User: The target is a PatA-like N-terminal domain-containing protein from Thermodesulfobacteriota: MLKGDIDIISVATVIQICSQEKKSGCLSLYNGKTKIGEIFLKNGQIMAAHMGNVKGEKAFYKLISLKKGEFLFENNVSFPEQEINLPYEYLFLEAVRQQDETKNYLESIEKKLAGKASKVEEEFFFEEIYLLFSKIGQLLEGGKVECLWAKDNDYFSLFLETNRGIIKISLLPHAVLEELIFQIKEIVKES

The starting design is a 63-residue minibinder: MTREEKLARLEVIAARLYERFEDSRIVIHVLEPKGTIRMPFSPDLTPEQKRAILEDAIDELDR

In silico complex, binder last:
Amino acid sequence: MLKGDIDIISVATVIQICSQEKKSGCLSLYNGKTKIGEIFLKNGQIMAAHMGNVKGEKAFYKLISLKKGEFLFENNVSFPEQEINLPYEYLFLEAVRQQDETKNYLESIEKKLAGKASKVEEEFFFEEIYLLFSKIGQLLEGGKVECLWAKDNDYFSLFLETNRGIIKISLLPHAVLEELIFQIKEIVKES
Amino acid sequence: MTREEKLARLEVIAARLYERFEDSRIVIHVLEPKGTIRMPFSPDLTPEQKRAILEDAIDELDR
């Protein structure tokens, strides 16, 4: 059993060590008490990954990009059916490529929102929250959730679902929210 | 229940939960074609606490 903080040693580094030593087991990723996801290794090869309802390569690319949280590696686990059949080297290169594409995407949106938003970033934990709000919306017969926003004193955060996942847009304090929401949705749609 | 009755219950649930937390309030608004659903959250909630609050709200609405 091996555990630690992602701030101190990255998920990618832990996987690299486990792969080089040909370890078999499960790398579980946490935010406090909440399990974010799991990455399964057999003989140093990644064979499955789970993040909520997402499985396989897509889950792996999301999980390896985590910058905060805790990890736990355990070697006596039940393995799921094989979901990933690619070598670690390919998966790592693809993960880096996707991180670069996401960075460019977010920077493009930030530029288009200059003067209106202070920050545009990927939101990892909001997928579960978004699903629960979608269920509330279904129970209320309200249709598809178009966006979420939150106010914390004078600061607003807008959450939007995109082809790349949920993004969080931190708005500047003087934003006129209702009108700005439609402008932001159009900008995100075009990007 | 009607949509209006369900929305009123949701606001009561949110208000009860919001009273437990000091000083800071987050109001999460869900924009839908038929209108906005309002669900206030404290900024100090963990993801686990947020999930539990929403699951309770789902259970109450589903009664």

Which site are we looking at?

Model: It centers on the target's helical stretch from F125 to L140, the loop from E141 to V145, and the strand from E146 to K151. All structures and outcomes here are computed, and none comes from an experiment.

User: A colleague thinks V30L binds more poorly than the starting design. Is that true?

Model: The prediction agrees with your colleague. The mutation lengthens a hydrophobic side chain in the binder's first strand. Neither version docks convincingly, so there are no reliable contacts to explain the drop. The starting sequence remains the working design.

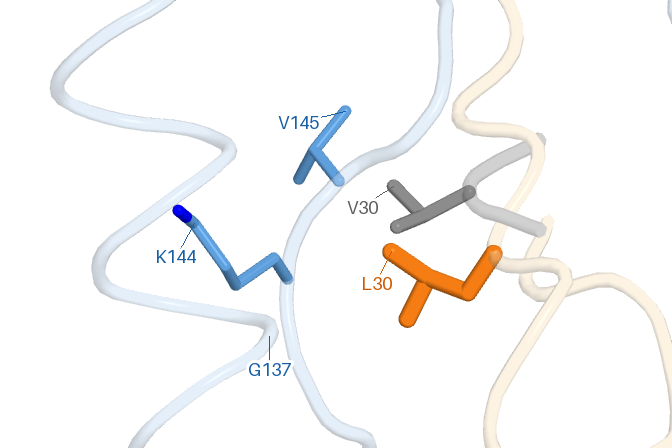
V30L near target G137, K144 and V145, with the old binder overlaid on the new pose, the old side chain gray, the new one orange and target residues blue. Only one of the repeated predictions is pictured each time, with dashes for its possible hydrogen bonds; the discussion ignores those that don't recur across predictions.

User: Would R51N hurt how the binder sticks?

Model: Yes, it's predicted to hurt. The binder's second helix loses a positive charge and gains a residue less suited to helices. That might weaken the fold, though the placement on the target is too uncertain to tell.

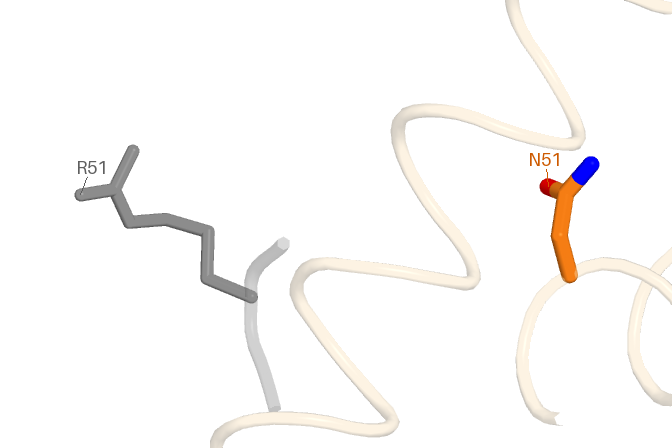
R51N, with the old binder overlaid on the new pose and no target residue near enough to draw.

User: Is binding preserved, improved or reduced after E55K?

Model: Reduced, in the prediction. This reverses a charge on the same helix, but without a dependable pose I can't tie the loss to any target residue.

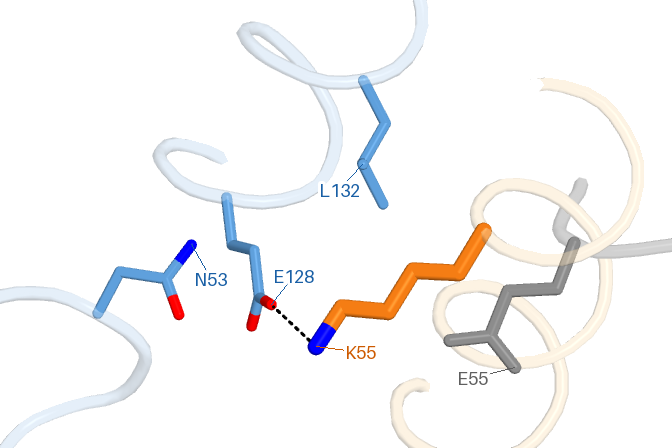
E55K with target N53, E128 and L132.

User: Suppose someone swaps in K34L/L54E. Is that an upgrade?

Model: No, a predicted downgrade. A binder loop trades a charge for a hydrophobic side chain, while the second helix does the reverse. Docking stays unresolved, and either mutation could be responsible.

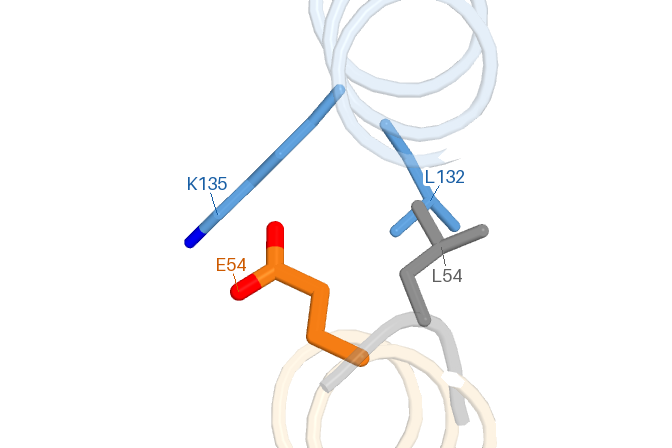
L54E beside target L132 and K135, with the old binder overlaid on the new pose.

User: Should V30Y/R51Y raise or lower binding?

Model: Lower it, most likely. Tyrosines bring aromatic bulk to the first strand and second helix, yet no clear binding mode emerges. Both positions have now fared worse with two different replacements, although this pair doesn't separate their effects.

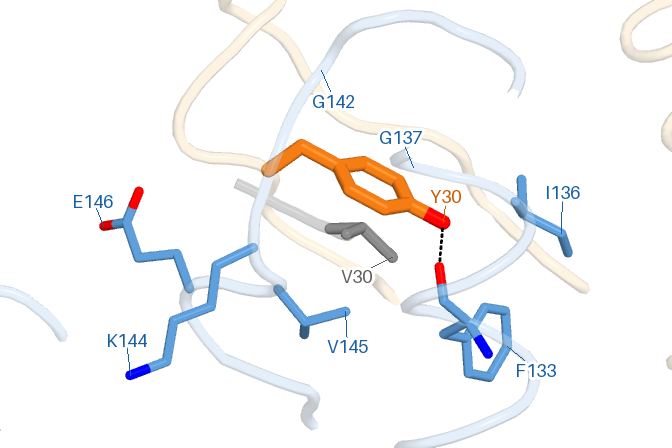
V30Y among target F133, I136, G137 and nearby loop and strand residues, with the old binder overlaid on the new pose.

User: My colleague suspects K6H binds more poorly than the working design. Does it?

Model: Yes, according to the model. Histidine is shorter than lysine and mostly uncharged, so the binder's first helix loses reach and charge. The pose is too uncertain to show whether either matters.

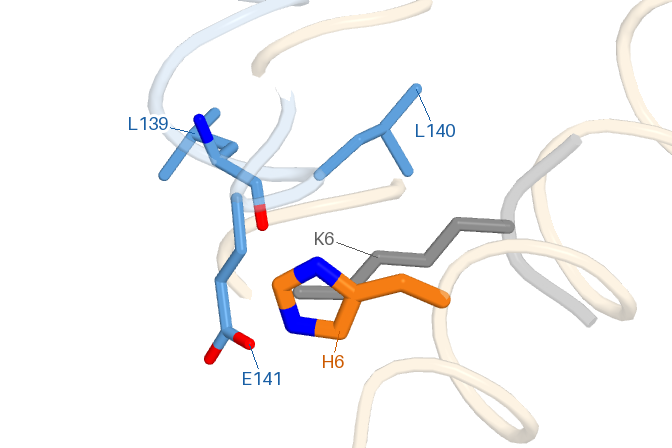
K6H with target L139, L140 and E141.

User: Would R25Q/I26R hurt?

Model: No, there's likely no real effect. The positive charge moves from a binder loop to the start of the first strand, displacing a hydrophobic residue. Both versions lack a settled pose, so the tie says little about what these positions tolerate. The pair isn't kept.

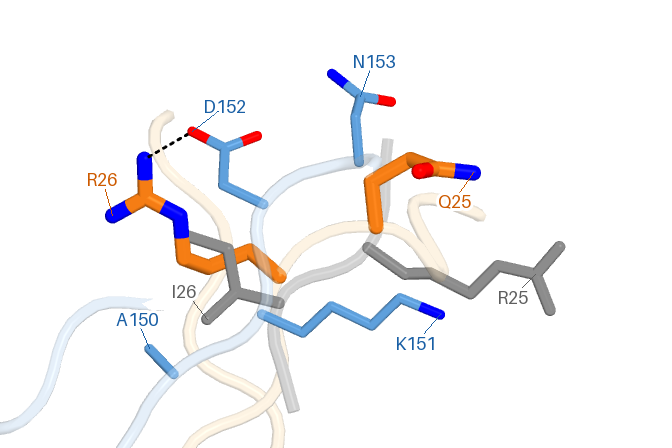
R25Q/I26R with target A150, K151, D152 and N153.

User: Does E48T preserve, improve or reduce binding?

Model: It's expected to reduce it. Threonine removes a negative charge early in the second helix, and its branched side chain is less favorable in helices. No trustworthy contacts are available to explain the result.

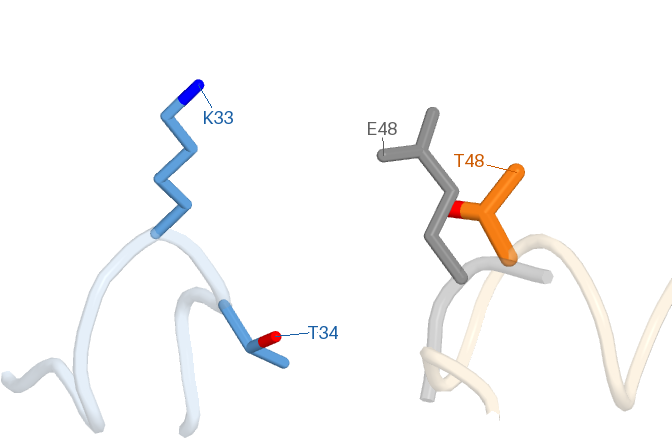
E48T with target K33 and T34.

User: Would R3Q/L7Y be an upgrade?

Model: No, it's modelled as a downgrade. The first helix loses a charge and exchanges leucine for a larger, more polar ring. The binder still finds no definite seat, so the cause is unclear.

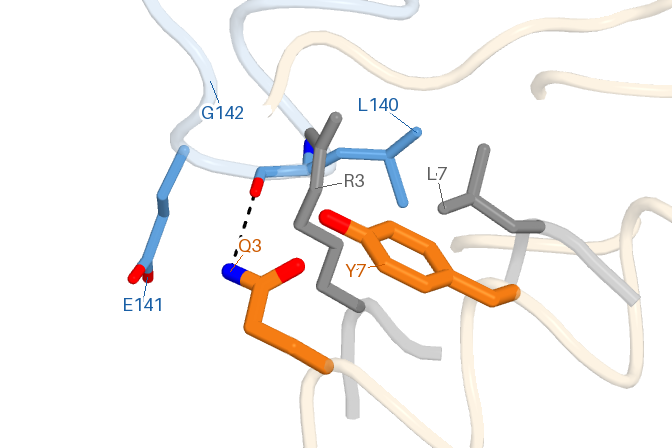
R3Q/L7Y with target L140, E141 and G142.

User: Would you expect L10Q/I37V to raise or lower binding?

Model: Lower it, most likely. Both mutations remove hydrophobic surface, from the first helix and second strand respectively. That could cost packing within the binder or against the target, but the docking is too doubtful to say. The working design is still the starting sequence.

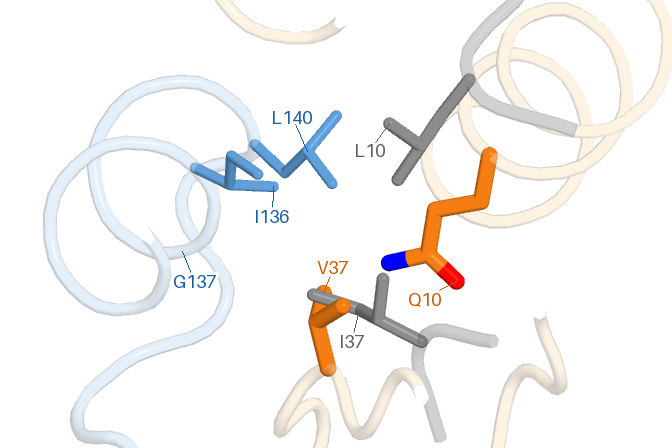
L10Q/I37V with target I136, G137 and L140.

User: Is my colleague right that P43L binds more poorly?

Model: No, it's predicted to bind more strongly, and it becomes the working design. The binder now has a credible pose, in which the new loop leucine just grazes target A150. So light a contact hardly explains the gain. Removing proline may instead let the loop take a more suitable shape.

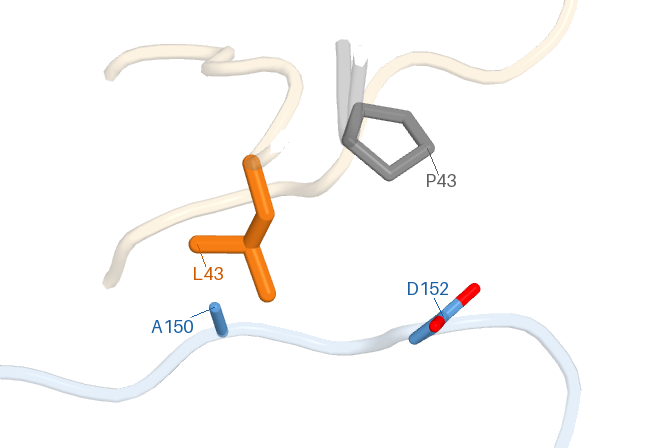
P43L with target A150 and D152.

User: On that background, would I37L hurt?

Model: Yes, it's predicted to hurt. Binder I37, in the second strand, rests against target L140, and with leucine the pose becomes unreliable. The two side chains are the same size, so branching may matter in this arrangement.

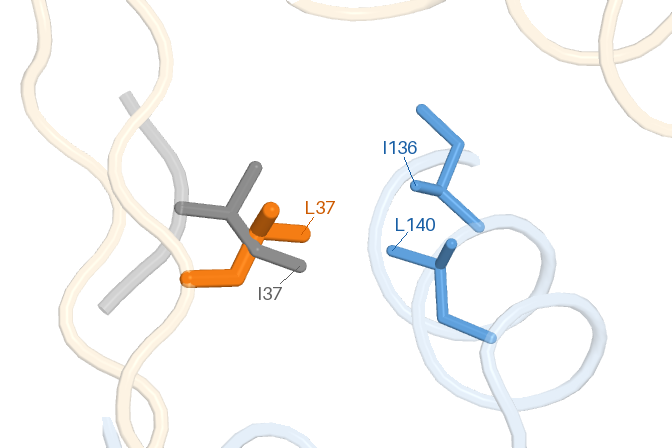
I37L with target I136 and L140.

User: Is binding preserved, improved or reduced with P33T?

Model: Reduced, by the calculation. Binder P33 only brushes target G142, yet the threonine variant no longer docks clearly. Proline's rigidity may be holding the loop that follows the first strand in shape.

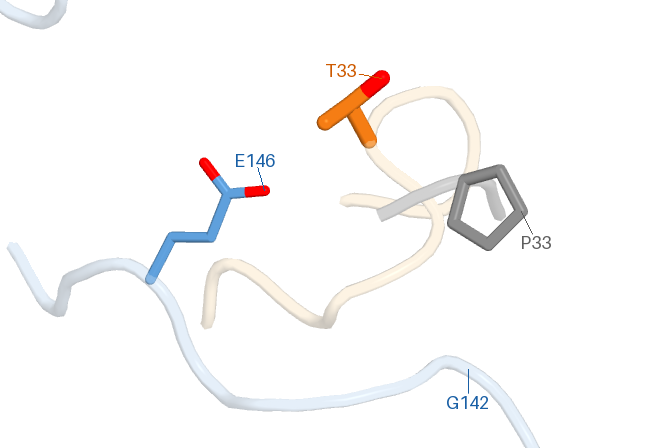
P33T near target G142 and E146, with the variant overlaid on the earlier design's pose.

User: Suppose we try I58V/D62E. An upgrade?

Model: No, a computed downgrade. Binder I58, on the second helix, sits against target L132, K135, I136 and L139, while D62, just past that helix, touches L139. The variant loses its defined pose. A smaller valine may cover this largely hydrophobic patch less well, but the longer glutamate could also contribute.

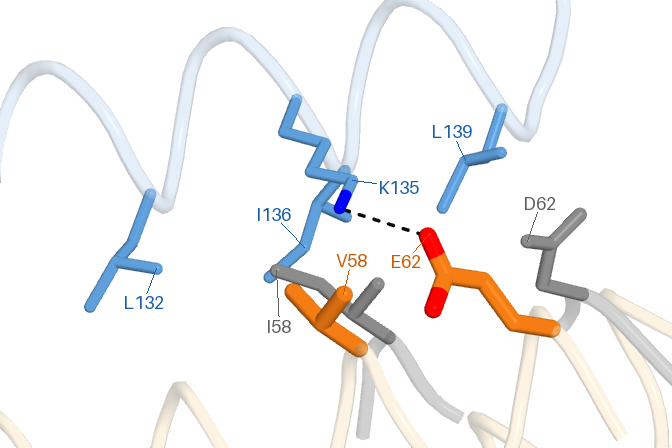
I58V/D62E with target L132, K135, I136 and L139.

User: Relative to the working design, should E32F/I37L raise or lower binding?

Model: Raise it by a large margin, the model says, and both mutations carry forward. Binder E32, in the first strand, only skims target G142, G143, K144 and E146. Phenylalanine there nestles against G137, G142, K144 and V145, plausibly because glycines leave room for a flat ring to lie on the backbone. Binder residue 37 switches from target L140 to F133.

Elsewhere, binder P33 meets target E146, K34 forms a backbone hydrogen bond with G142, and F41 reaches I129. Binder R25 loses its salt bridge to target D152, and D62 leaves L139. Since I37L alone fares worse, F32 looks like the driver, though the two mutations may depend on each other.

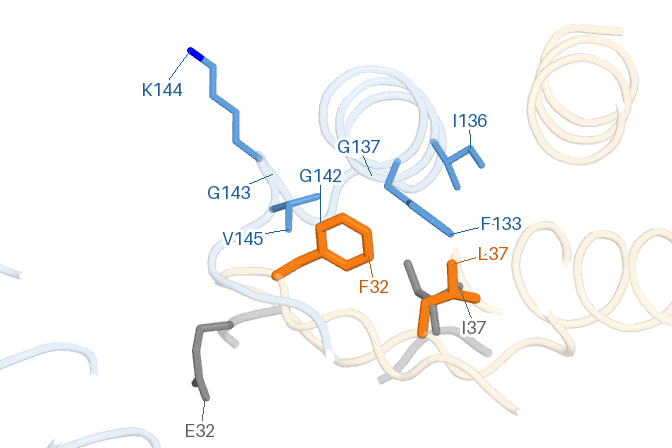
E32F/I37L with target F133, I136, G137 and G142 to V145, the old binder overlaid on the new pose.

User: My colleague thinks adding T36I/L37M weakens binding. Is that so?

Model: No, predicted binding is stronger, making this the working design. In the second strand, binder T36 has no consistent partner, whereas isoleucine lies against target W149. Methionine at 37 keeps the contact with target F133 and adds I136. More nonpolar surface and a flexible side chain plausibly suit these hydrophobic partners, but neither mutation is tested alone.

The pose also shifts. Binder M1 and R9 gain target L139, and L10 gains I136. Binder K6 loses a hydrogen bond to the L139 backbone, L7 leaves L140, and F32 leaves K144.

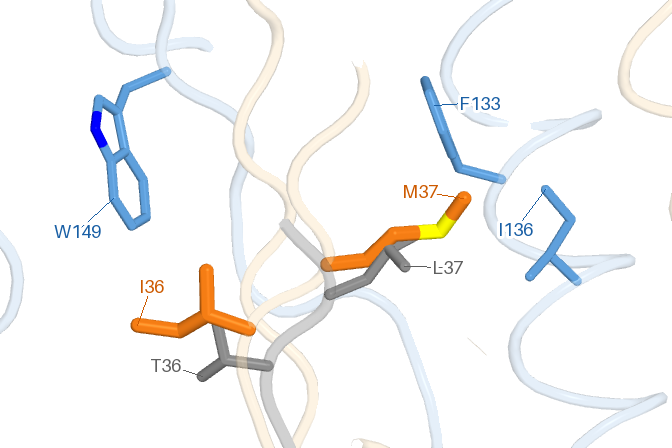
T36I/L37M with target F133, I136 and W149.

User: Would V30P/F32N hurt?

Model: Yes, it's predicted to hurt severely. Binder V30 fits against target F133, V145 and L148, and F32 covers G137, G142 and V145. With the pair replaced, no convincing pose remains. Proline probably distorts the strand, whose H29 and L31 hydrogen-bond to the target's backbone, while small, polar asparagine can't supply the ring's packing. Their shares of the loss can't be separated.

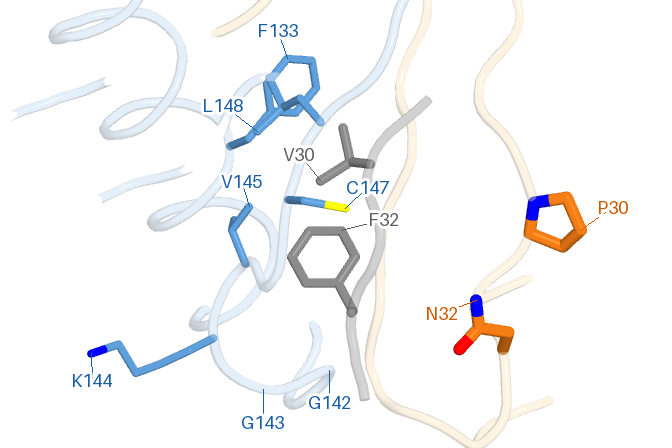
V30P/F32N near target F133, G142 to V145, C147 and L148, with the variant overlaid on the earlier design's pose.

User: Is binding preserved, improved or reduced after I28V?

Model: Preserved, in the prediction. Binder I28, in the first strand, touches target F126, F133 and L148. Valine keeps the latter two but loses F126, and binder I26 comes away from A150. Those peripheral contacts seem dispensable here. With no clear gain, the working design keeps isoleucine.

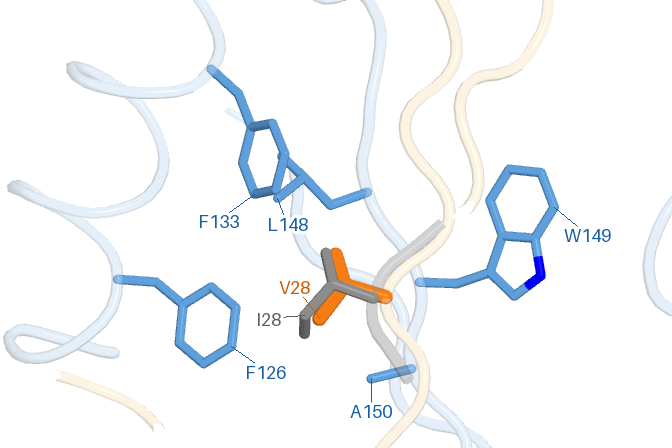
I28V with target F126, F133, L148, W149 and A150.

User: Which design comes out best overall?

Model: The one carrying E32F/T36I/I37M/P43L, which has a confidently modelled interface and is predicted to bind far better than the start: MTREEKLARLEVIAARLYERFEDSRIVIHVLFPKGIMRMPFSLDLTPEQKRAILEDAIDELDR

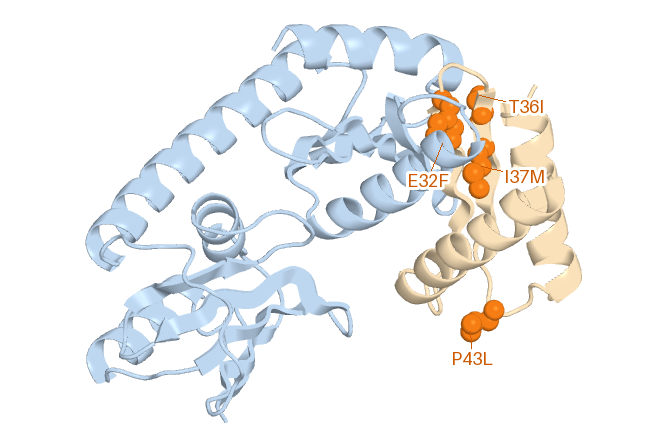
The final complex, with the target pale blue, the binder pale orange and side chains that differ from the start as orange spheres.

User: What does this target want from a binder?

Model: The predictions favor a strand that pairs with the target's own, backed by hydrophobic coverage of the neighboring helix. Binder H29 makes backbone hydrogen bonds with target W149, and L31 with E146 and C147. Along that strand, the preferred pattern is isoleucine or valine at 28, valine at 30 against target F133, V145 and L148, and an aromatic ring at 32 over G137 and G142. P33 and K34 follow, with K34 hydrogen-bonding to the backbone of the target's loop.

In the second strand, the favored combination is isoleucine at 36 on target W149 and methionine at 37 against F133 and I136. Leucine is preferred to proline at loop position 43, perhaps for conformational reasons.

Binder L10, I13, L17 and F21 supply nonpolar cover from target F125 to L140, with I58 and L61 also meeting L140. Binder R20 adds a salt bridge to target E128. Most of these roles rest on the modelled structure, without individual mutations to test them.

The predictions argue against replacing P33 with threonine, or combining a proline in the pairing strand with a small polar residue at 32. Paired mutations that trim hydrophobic side chains at 10, 37 or 58 also fare worse in earlier backgrounds. Context matters, though: I37L lowers predicted binding alone, yet joins E32F in a large predicted gain.